Target, a bacterial DUF2442 domain-containing protein: MRIAELHPQSDWVLSIVAEDGRVGIFDVSPYLEYEAFEALRDHEEFMKVSNGGYFIEWECGADLSADTIEARWQVVGEDAERITA

Starting binder, a 126-residue nanobody: QVQLVESGGGLVQAGGSLRLSCAASGLSEDIELIAWFRRAPGKEREFVAAIFFDNDFIYYADSVKGRFTISRDHAKNTVSLQMNSLRPEDTAVYYCAAGGFTEGGYISVGANDYYWGQGTRVTVSA

This is the structural model for those sequences.
């Protein structure tokens, strides 16, 4: 996946647009328990993210590959999982 | 159960305008966004526009950018799509959909119309 647009939200969520036109959201909060991502618990640091196309990175040095994001992101209107039990 | 109700479709001449509305009710989870999609006869569903609720970040498909405007009424819990300069290729059934989080991660907003509403038909004549 190549990322066309990246927008951090206030709740450790990323809004993501792929170059193929998919739109989705990705929750970063599960990663905050790992040492590499601890700085992102400060929301100002979380907002300092940049788009590398095939990865994203924060100023603090944390990064995620676009493939990691694609594996777990919620795609609006396409391959969404059911919410029923 | 999430319920979305689309309205505002109709027949309009090319160059005309329509305003679609998406009313959300029965939401049991934190909704992060509302998006519009459309499906024309013989084509796959395509993304039109999205509004993300956190800080009203808005994204448009290139095919509608500059012609369509998405907006949110916080008091009425509705999202609108103002469609201007309509073209015959905008003819489709329009759907709204919701996305957010559920148990252990994301709320699932399926690819079928069960969770997003029944759609509203827009026909643009030459």
């Amino acid at each position: 996946m190549r990322i066309a647009e990246l927008h951090p939200q206030s709740d450790w969520v990323l809004s993501i647009v792929a170059e193929d036109g998919r739109v989705g959201i990705f929750d970063v909060s599960p990663y905050l328990e790992y040492e590499a991502f601890e700085a992102l618990r400060d929301h100002e640091e979380f907002m300092k993210v940049s788009n590398g196309g095939y990865f994203i990175e924060w100023e603090c040095g944390a990064d995620l590959s676009a493939d990691t994001i694609e594996a777990r992101w919620q795609v609006v209107g396409e391959d969404a999982e059911r919410i029923t039990a | 159960q999430v319920q979305l109700v689309e309205s505002g479709g109709g027949l309009v001449q090319a160059g005309g305008s329509l305003r679609l509305s998406c009313a959300a009710s029965g939401l049991s989870e934190d909704i992060e966004l509302i998006a519009w999609f459309r499906r024309a006869p013989g084509k796959e569903r395509e993304f039109v526009a999205a509004i993300f609720f956190d800080n009203d970040f808005i994204y448009y498909a290139d095919s509608v950018k500059g012609r369509f405007t998405i907006s949110r009424d916080h008091a009425k819990n509705t999202v609108s799509l103002q469609m201007n300069s309509l073209r015959p290729e905008d003819t489709a059934v329009y759907y709204c959909a919701a996305g957010g989080f559920t148990e252990g991660g994301y709320i699932s907003v399926g690819a079928n119309d069960y969770y997003w509403g029944q759609g509203t038909r827009v026909t643009v004549s030459a």

The site is a strand surface carrying target S15, V17, V23 and I25, flanked by the acidic D11 and D27 and by a loop that includes Q74, V76 and G77. The binder lays its aromatic CDR2 residues F52, F57 and Y59 on the strands, while its L33, F37 and W116 meet the loop. Numbering is sequential along each chain and follows no antibody scheme. All structures and binding effects here are computed, and however reasonable they look, none has been measured. Each round starts from the best design so far, called the template.

Round 1 makes N55D/F57Y in CDR2, and predicted affinity falls. In the template, N55 only grazes target H7 and Q9, while F57 rests against H7. The variant cannot be placed reliably on the target, so its contacts are unknown, and this round cannot separate the added charge from the added hydroxyl.

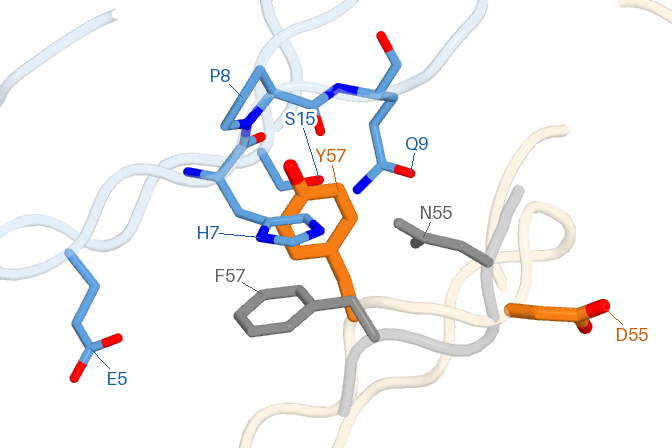
N55D/F57Y laid onto the earlier pose near target H7 and Q9, with old side chains gray, new ones orange and target residues blue. Each close-up shows one of several predicted models, with close polar atoms joined by dashes; the description keeps to bonds found in a majority of the models.

Round 2 tries F57W/Y59F/Y106R/V109T, which scores below the template. Binder F57 had touched target H7, Y59 had covered E5 and V17, and Y106 had lain against I25 and Q74, while V109 had no steady partner. No dependable pose emerges. Disturbing several aromatic contacts at once may be the cause, but no single replacement can be blamed.

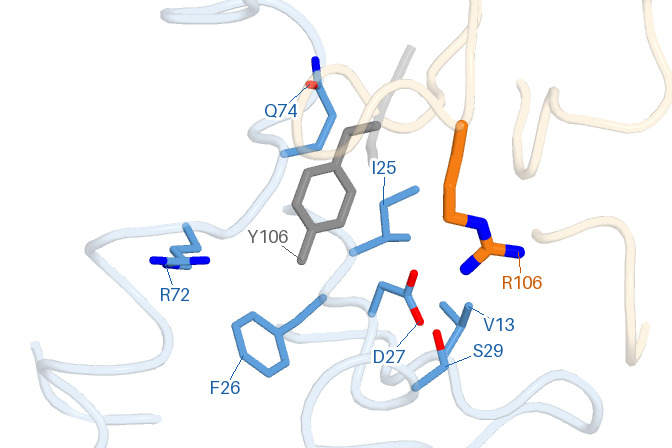
Y106R laid onto the earlier pose, beside target I25, D27 and Q74.

Round 3 takes F57Y alone, and the calculation disfavors it. The pose is again uncertain. Since the only difference is a hydroxyl, the ring beside target H7 may have no room or no partner for a polar tip. The starting design remains the template.

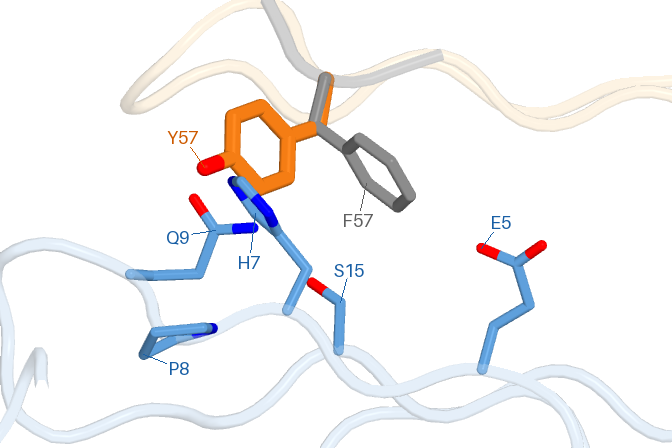
F57Y laid onto the earlier pose, near target E5, H7 and Q9.

With E32K/F101L/G110R/Y114E in round 4, predicted affinity rises. In CDR1, E32 had placed a negative charge near target D11; K32 forms a salt bridge there and still touches I25. In CDR3, L101 keeps the contact of F101 with target D27 but gives up V13 and I25, R110 brushes G77, and E114, like the tyrosine before it, finds no steady partner. Binder F57 also gains target E5, while L33 loses I25. Turning repulsion into attraction is a likely explanation, though it is not isolated. All four replacements enter the template.

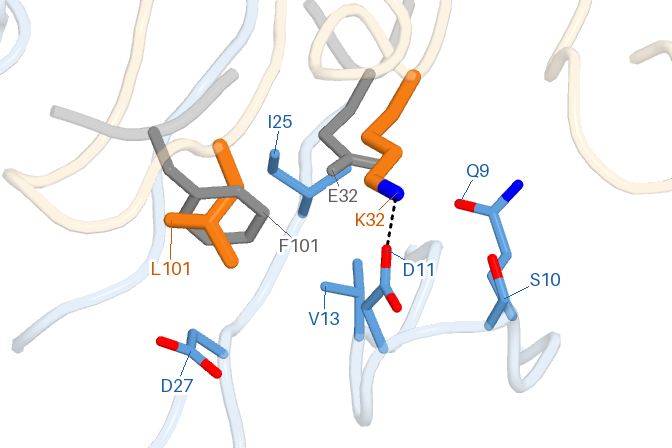
E32K and F101L with target D11, V13, I25 and D27.

Round 5 introduces F52L/F53L/D54T/L101N, and the modelled interaction gets much weaker. In the template, F52 lies on target S15 and V23, F53 skims Q9, D54 touches Q9 and hydrogen-bonds to S10, and L101 meets D27. The variant has no trustworthy pose. Losing both a flat ring and a polar anchor in CDR2 could account for so large a drop.

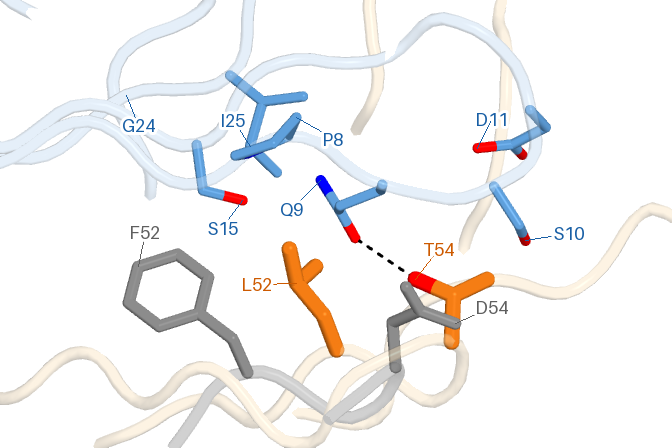
F52L and D54T near target Q9, S10 and S15.

Round 6 puts G99L/G100V into CDR3 and scores above the template. G99 had no steady contact, whereas L99 reaches target I25, Q74 and V76, apparently filling a hydrophobic space between strand and loop. G100 had grazed I25, and V100 has no lasting contact, though it might restrict CDR3 motion. The pose shifts: binder L33 gains target G24 and S108 bonds to the G77 backbone, while the K32 salt bridge and the contacts of L101 and Y106 with target D27 disappear. Both replacements are kept.

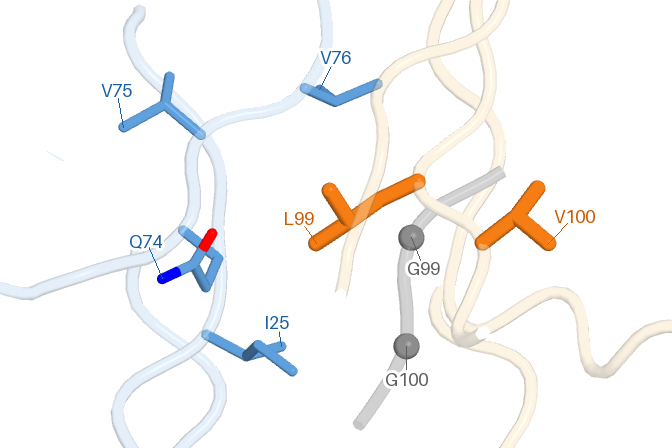
G99L/G100V beside target I25, Q74 and V76.

In round 7, F52M/D54R makes predicted affinity fall sharply. Binder F52 had spanned target S15, V23 and I25, with D54 against Q9, and the variant's position cannot be settled. As in round 5, changing these two residues together is costly. A flexible methionine may cover the strands poorly, or a long cation may not fit where aspartate sat.

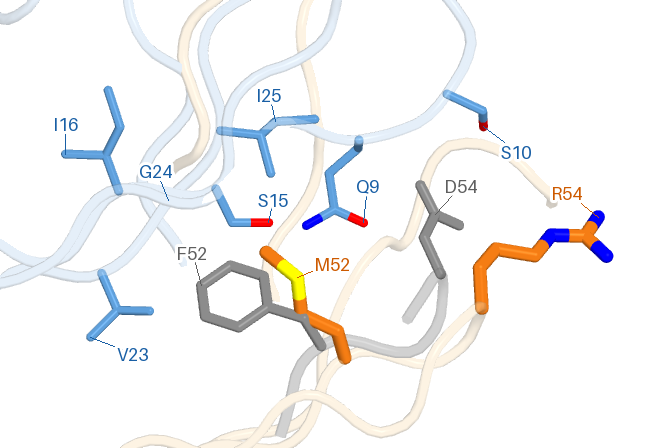
F52M/D54R laid onto the earlier pose, with target Q9, S15, V23 and I25.

Round 8 combines L33V/F57G/L99Y/R110G and is strongly disfavored by the calculation. All four positions were engaged: L33 with target G24 and V76, F57 with H7, L99 with I25, Q74 and V76, and R110, by now, in a salt bridge with D79. Without a reliable new pose, one can only suspect some mixture of lost packing, lost charge and crowding at position 99.

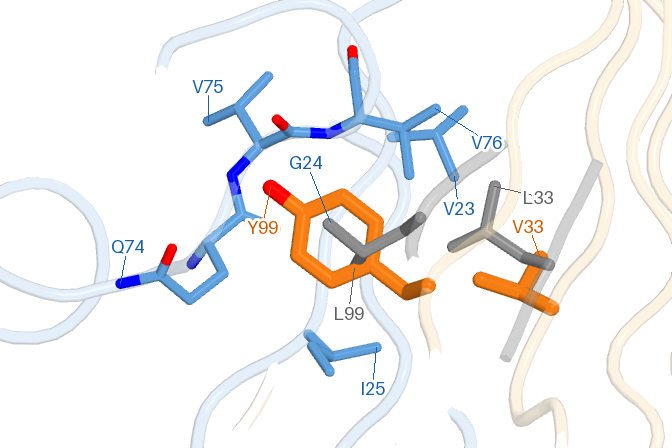
L33V and L99Y near target G24, I25, Q74 and V76.

Round 9 makes the CDR3 replacement N112I, and the modelled interaction gets stronger. The asparagine had no steady partner; isoleucine settles against target I25 and Q74, probably extending the nonpolar cluster around binder L99. The pose moves again. K32 regains its salt bridge with target D11, and binder A35 and F37 pick up V76 and G77 respectively, while F47 loses target G21, F52 loses I25 and Y59 loses E5. N112I joins the template, and the gain is its own, although some may come through that rearrangement.

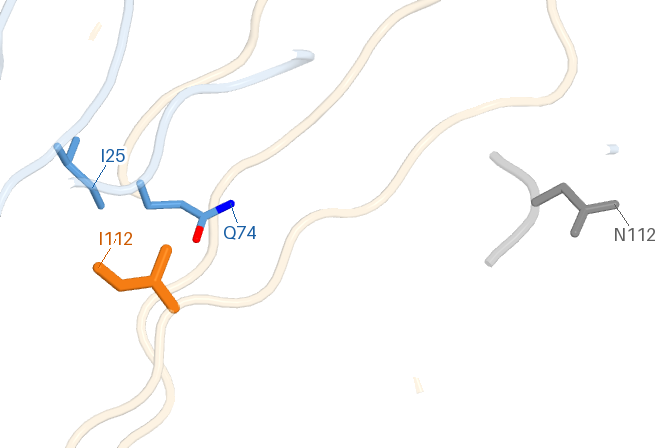
N112I beside target I25 and Q74, with the old binder laid onto the new pose.

L99Y on its own, in round 10, scores below the template. Tyrosine keeps the leucine's contacts with target Q74 and V76 and adds a hydrogen bond to the G77 backbone, but leaves I25. Its neighbors adjust: binder L33 and F52 gain target I25 as K32 loses it, F47 gains V76 as A35 loses it, and E114 loses a hydrogen bond to Q74. The new bond seems not to repay the disturbance caused by a larger ring, so L99 stays.

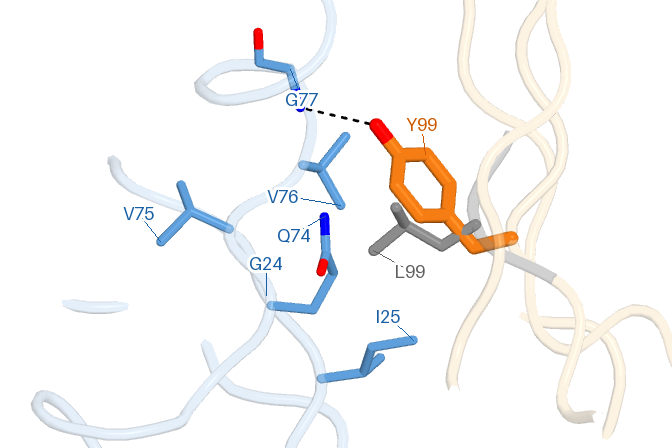
L99Y among target I25, Q74, V76 and G77.

Round 11 brings E114Q to CDR3, and the calculation favors it. E114 had come to touch target V76 and to hydrogen-bond with Q74 and the G77 backbone. Q114 drops the Q74 bond, keeps the others and adds one to the E78 backbone. An amide can donate as well as accept hydrogen bonds, and a neutral group plausibly sits better beside a loop bearing E78 and D79. Q114 is carried forward.

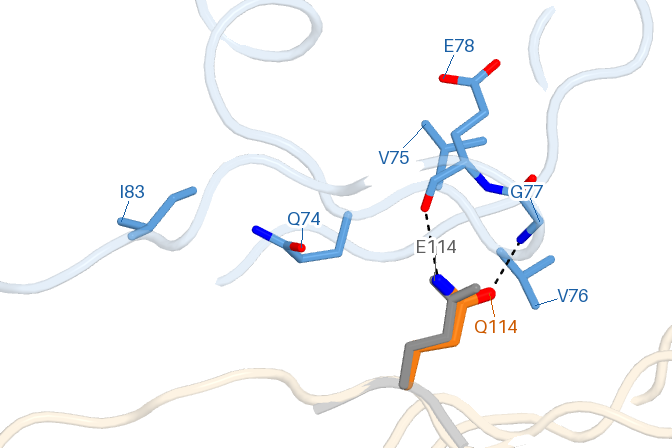
E114Q with target Q74, V76, G77 and E78.

Round 12 tests D30S in CDR1, and predicted affinity is essentially unchanged. D30 lies near the like charge of target D11, and serine removes that pairing without making a steady contact. The repulsion may simply be mild at this spot. The template keeps D30.

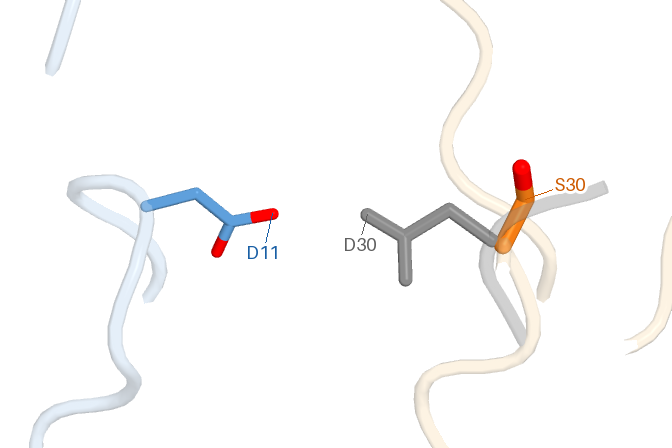
D30S near target D11.

After Y59G in round 13, the design scores far below the template. The CDR2 tyrosine had covered target V17 and V23, and glycine has no side chain to take its place. Binder A35 and F37 also lose target V76 and G77 respectively, although Q114 gains a bond to the V75 backbone. The ring appears both to bury the valines and to help seat the rest of the binder.

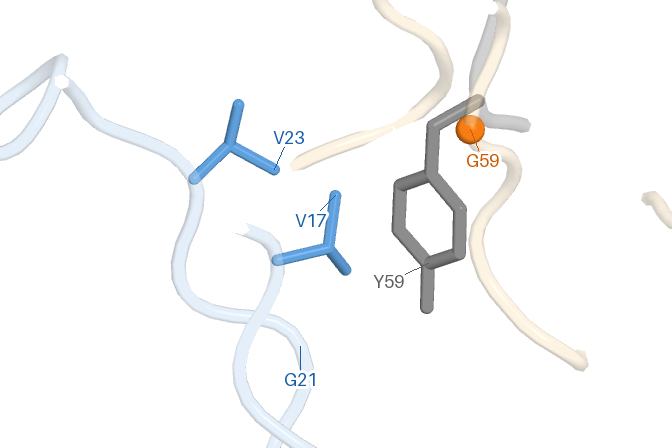
Y59G beside target V17, G21 and V23.

Round 14 isolates R110G, and the modelled interaction gets weaker. In the current pose, this CDR3 arginine forms a salt bridge with target D27 and a hydrogen bond to the D11 backbone. Glycine scarcely reaches D27, and a new contact between binder V109 and target P30 does not make up the difference. A long, positive side chain seems to suit this acidic edge, and R110 is retained.

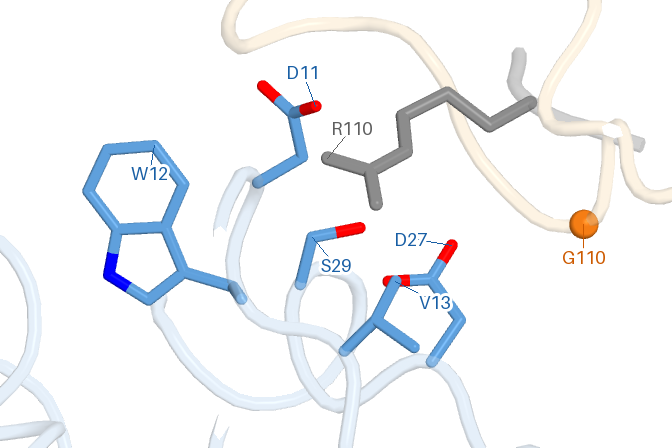
R110G with target D11, V13 and D27.

Round 15 places V109W in CDR3 and scores about level with the template. Neither valine nor tryptophan makes steady contact with the target, so the extra surface presumably goes unused. V109 remains.

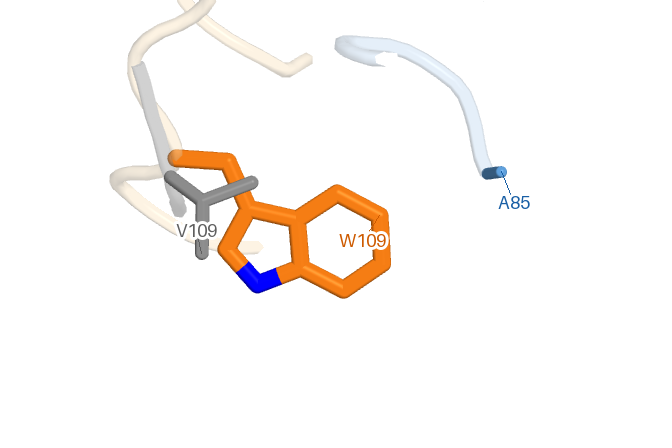
V109W with target A85.

Round 16 pairs Y59F/L99F, and predicted affinity falls steeply. F59 still covers target V17 and V23, while F99 keeps I25 and V76 but loses Q74. Elsewhere, binder A35 loses target V76 and F52 loses V17, while L33 gains I25, L101 gains D11 and the I112 backbone bonds to Q74. These exchanges do not clearly explain the size of the drop. Round 10 casts suspicion on a ring at position 99, but Y59F is never tested alone and may contribute.

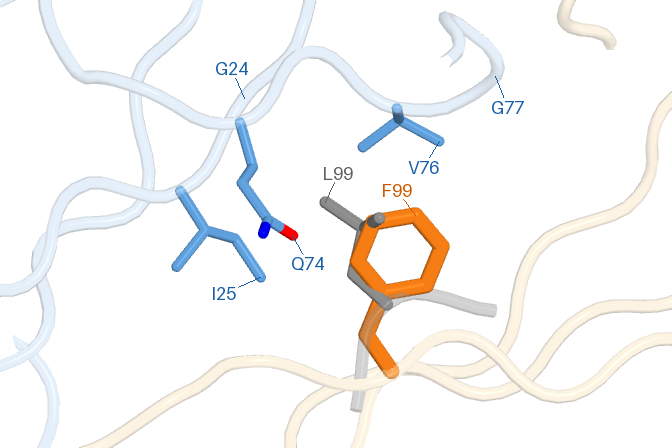
L99F among target I25, Q74 and V76.

The best design overall is the template from round 11, which carries E32K/G99L/G100V/F101L/G110R/N112I/Y114Q relative to the start. Its predicted affinity is far higher than that of the starting design, and its interface is modelled with confidence.

Final sequence: QVQLVESGGGLVQAGGSLRLSCAASGLSEDIKLIAWFRRAPGKEREFVAAIFFDNDFIYYADSVKGRFTISRDHAKNTVSLQMNSLRPEDTAVYYCAALVLTEGGYISVRAIDQYWGQGTRVTVSA

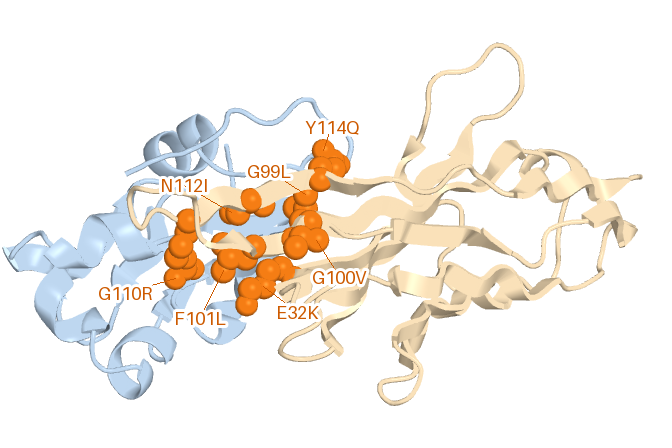
The whole final complex, with the target pale blue, the binder pale orange and side chains that differ from the start as orange spheres.

The predictions favor a binder that covers the target's hydrophobic strand surface and its junction with the V76 loop. At that junction they prefer aliphatic side chains: binder L99 against target I25, Q74 and V76, and I112 against I25 and Q74. Over the strands they favor the original CDR2, with Y59 on target V17 and V23, F57 on E5 and H7, F52 on S15, V17 and V23, and D54 at Q9 and S10, though F52 and D54 are only ever changed together.

Around this core, the calculation favors positive residues facing the acidic edge, namely binder R110 at target D27 and, on less direct evidence, K32 at D11. It also prefers a neutral amide at binder position 114 for the backbone of target G77 and E78. Binder L33, A35, F37, R45 and W116 line the same loop, but none is tested alone.

The changes to avoid, by these predictions, are an aromatic ring at binder position 99, tyrosine at 57, glycine at 59 or 110, and replacing F52 and D54 together. Removing the charge at 30 or adding bulk at 109 makes no new steady contact and brings no computed gain.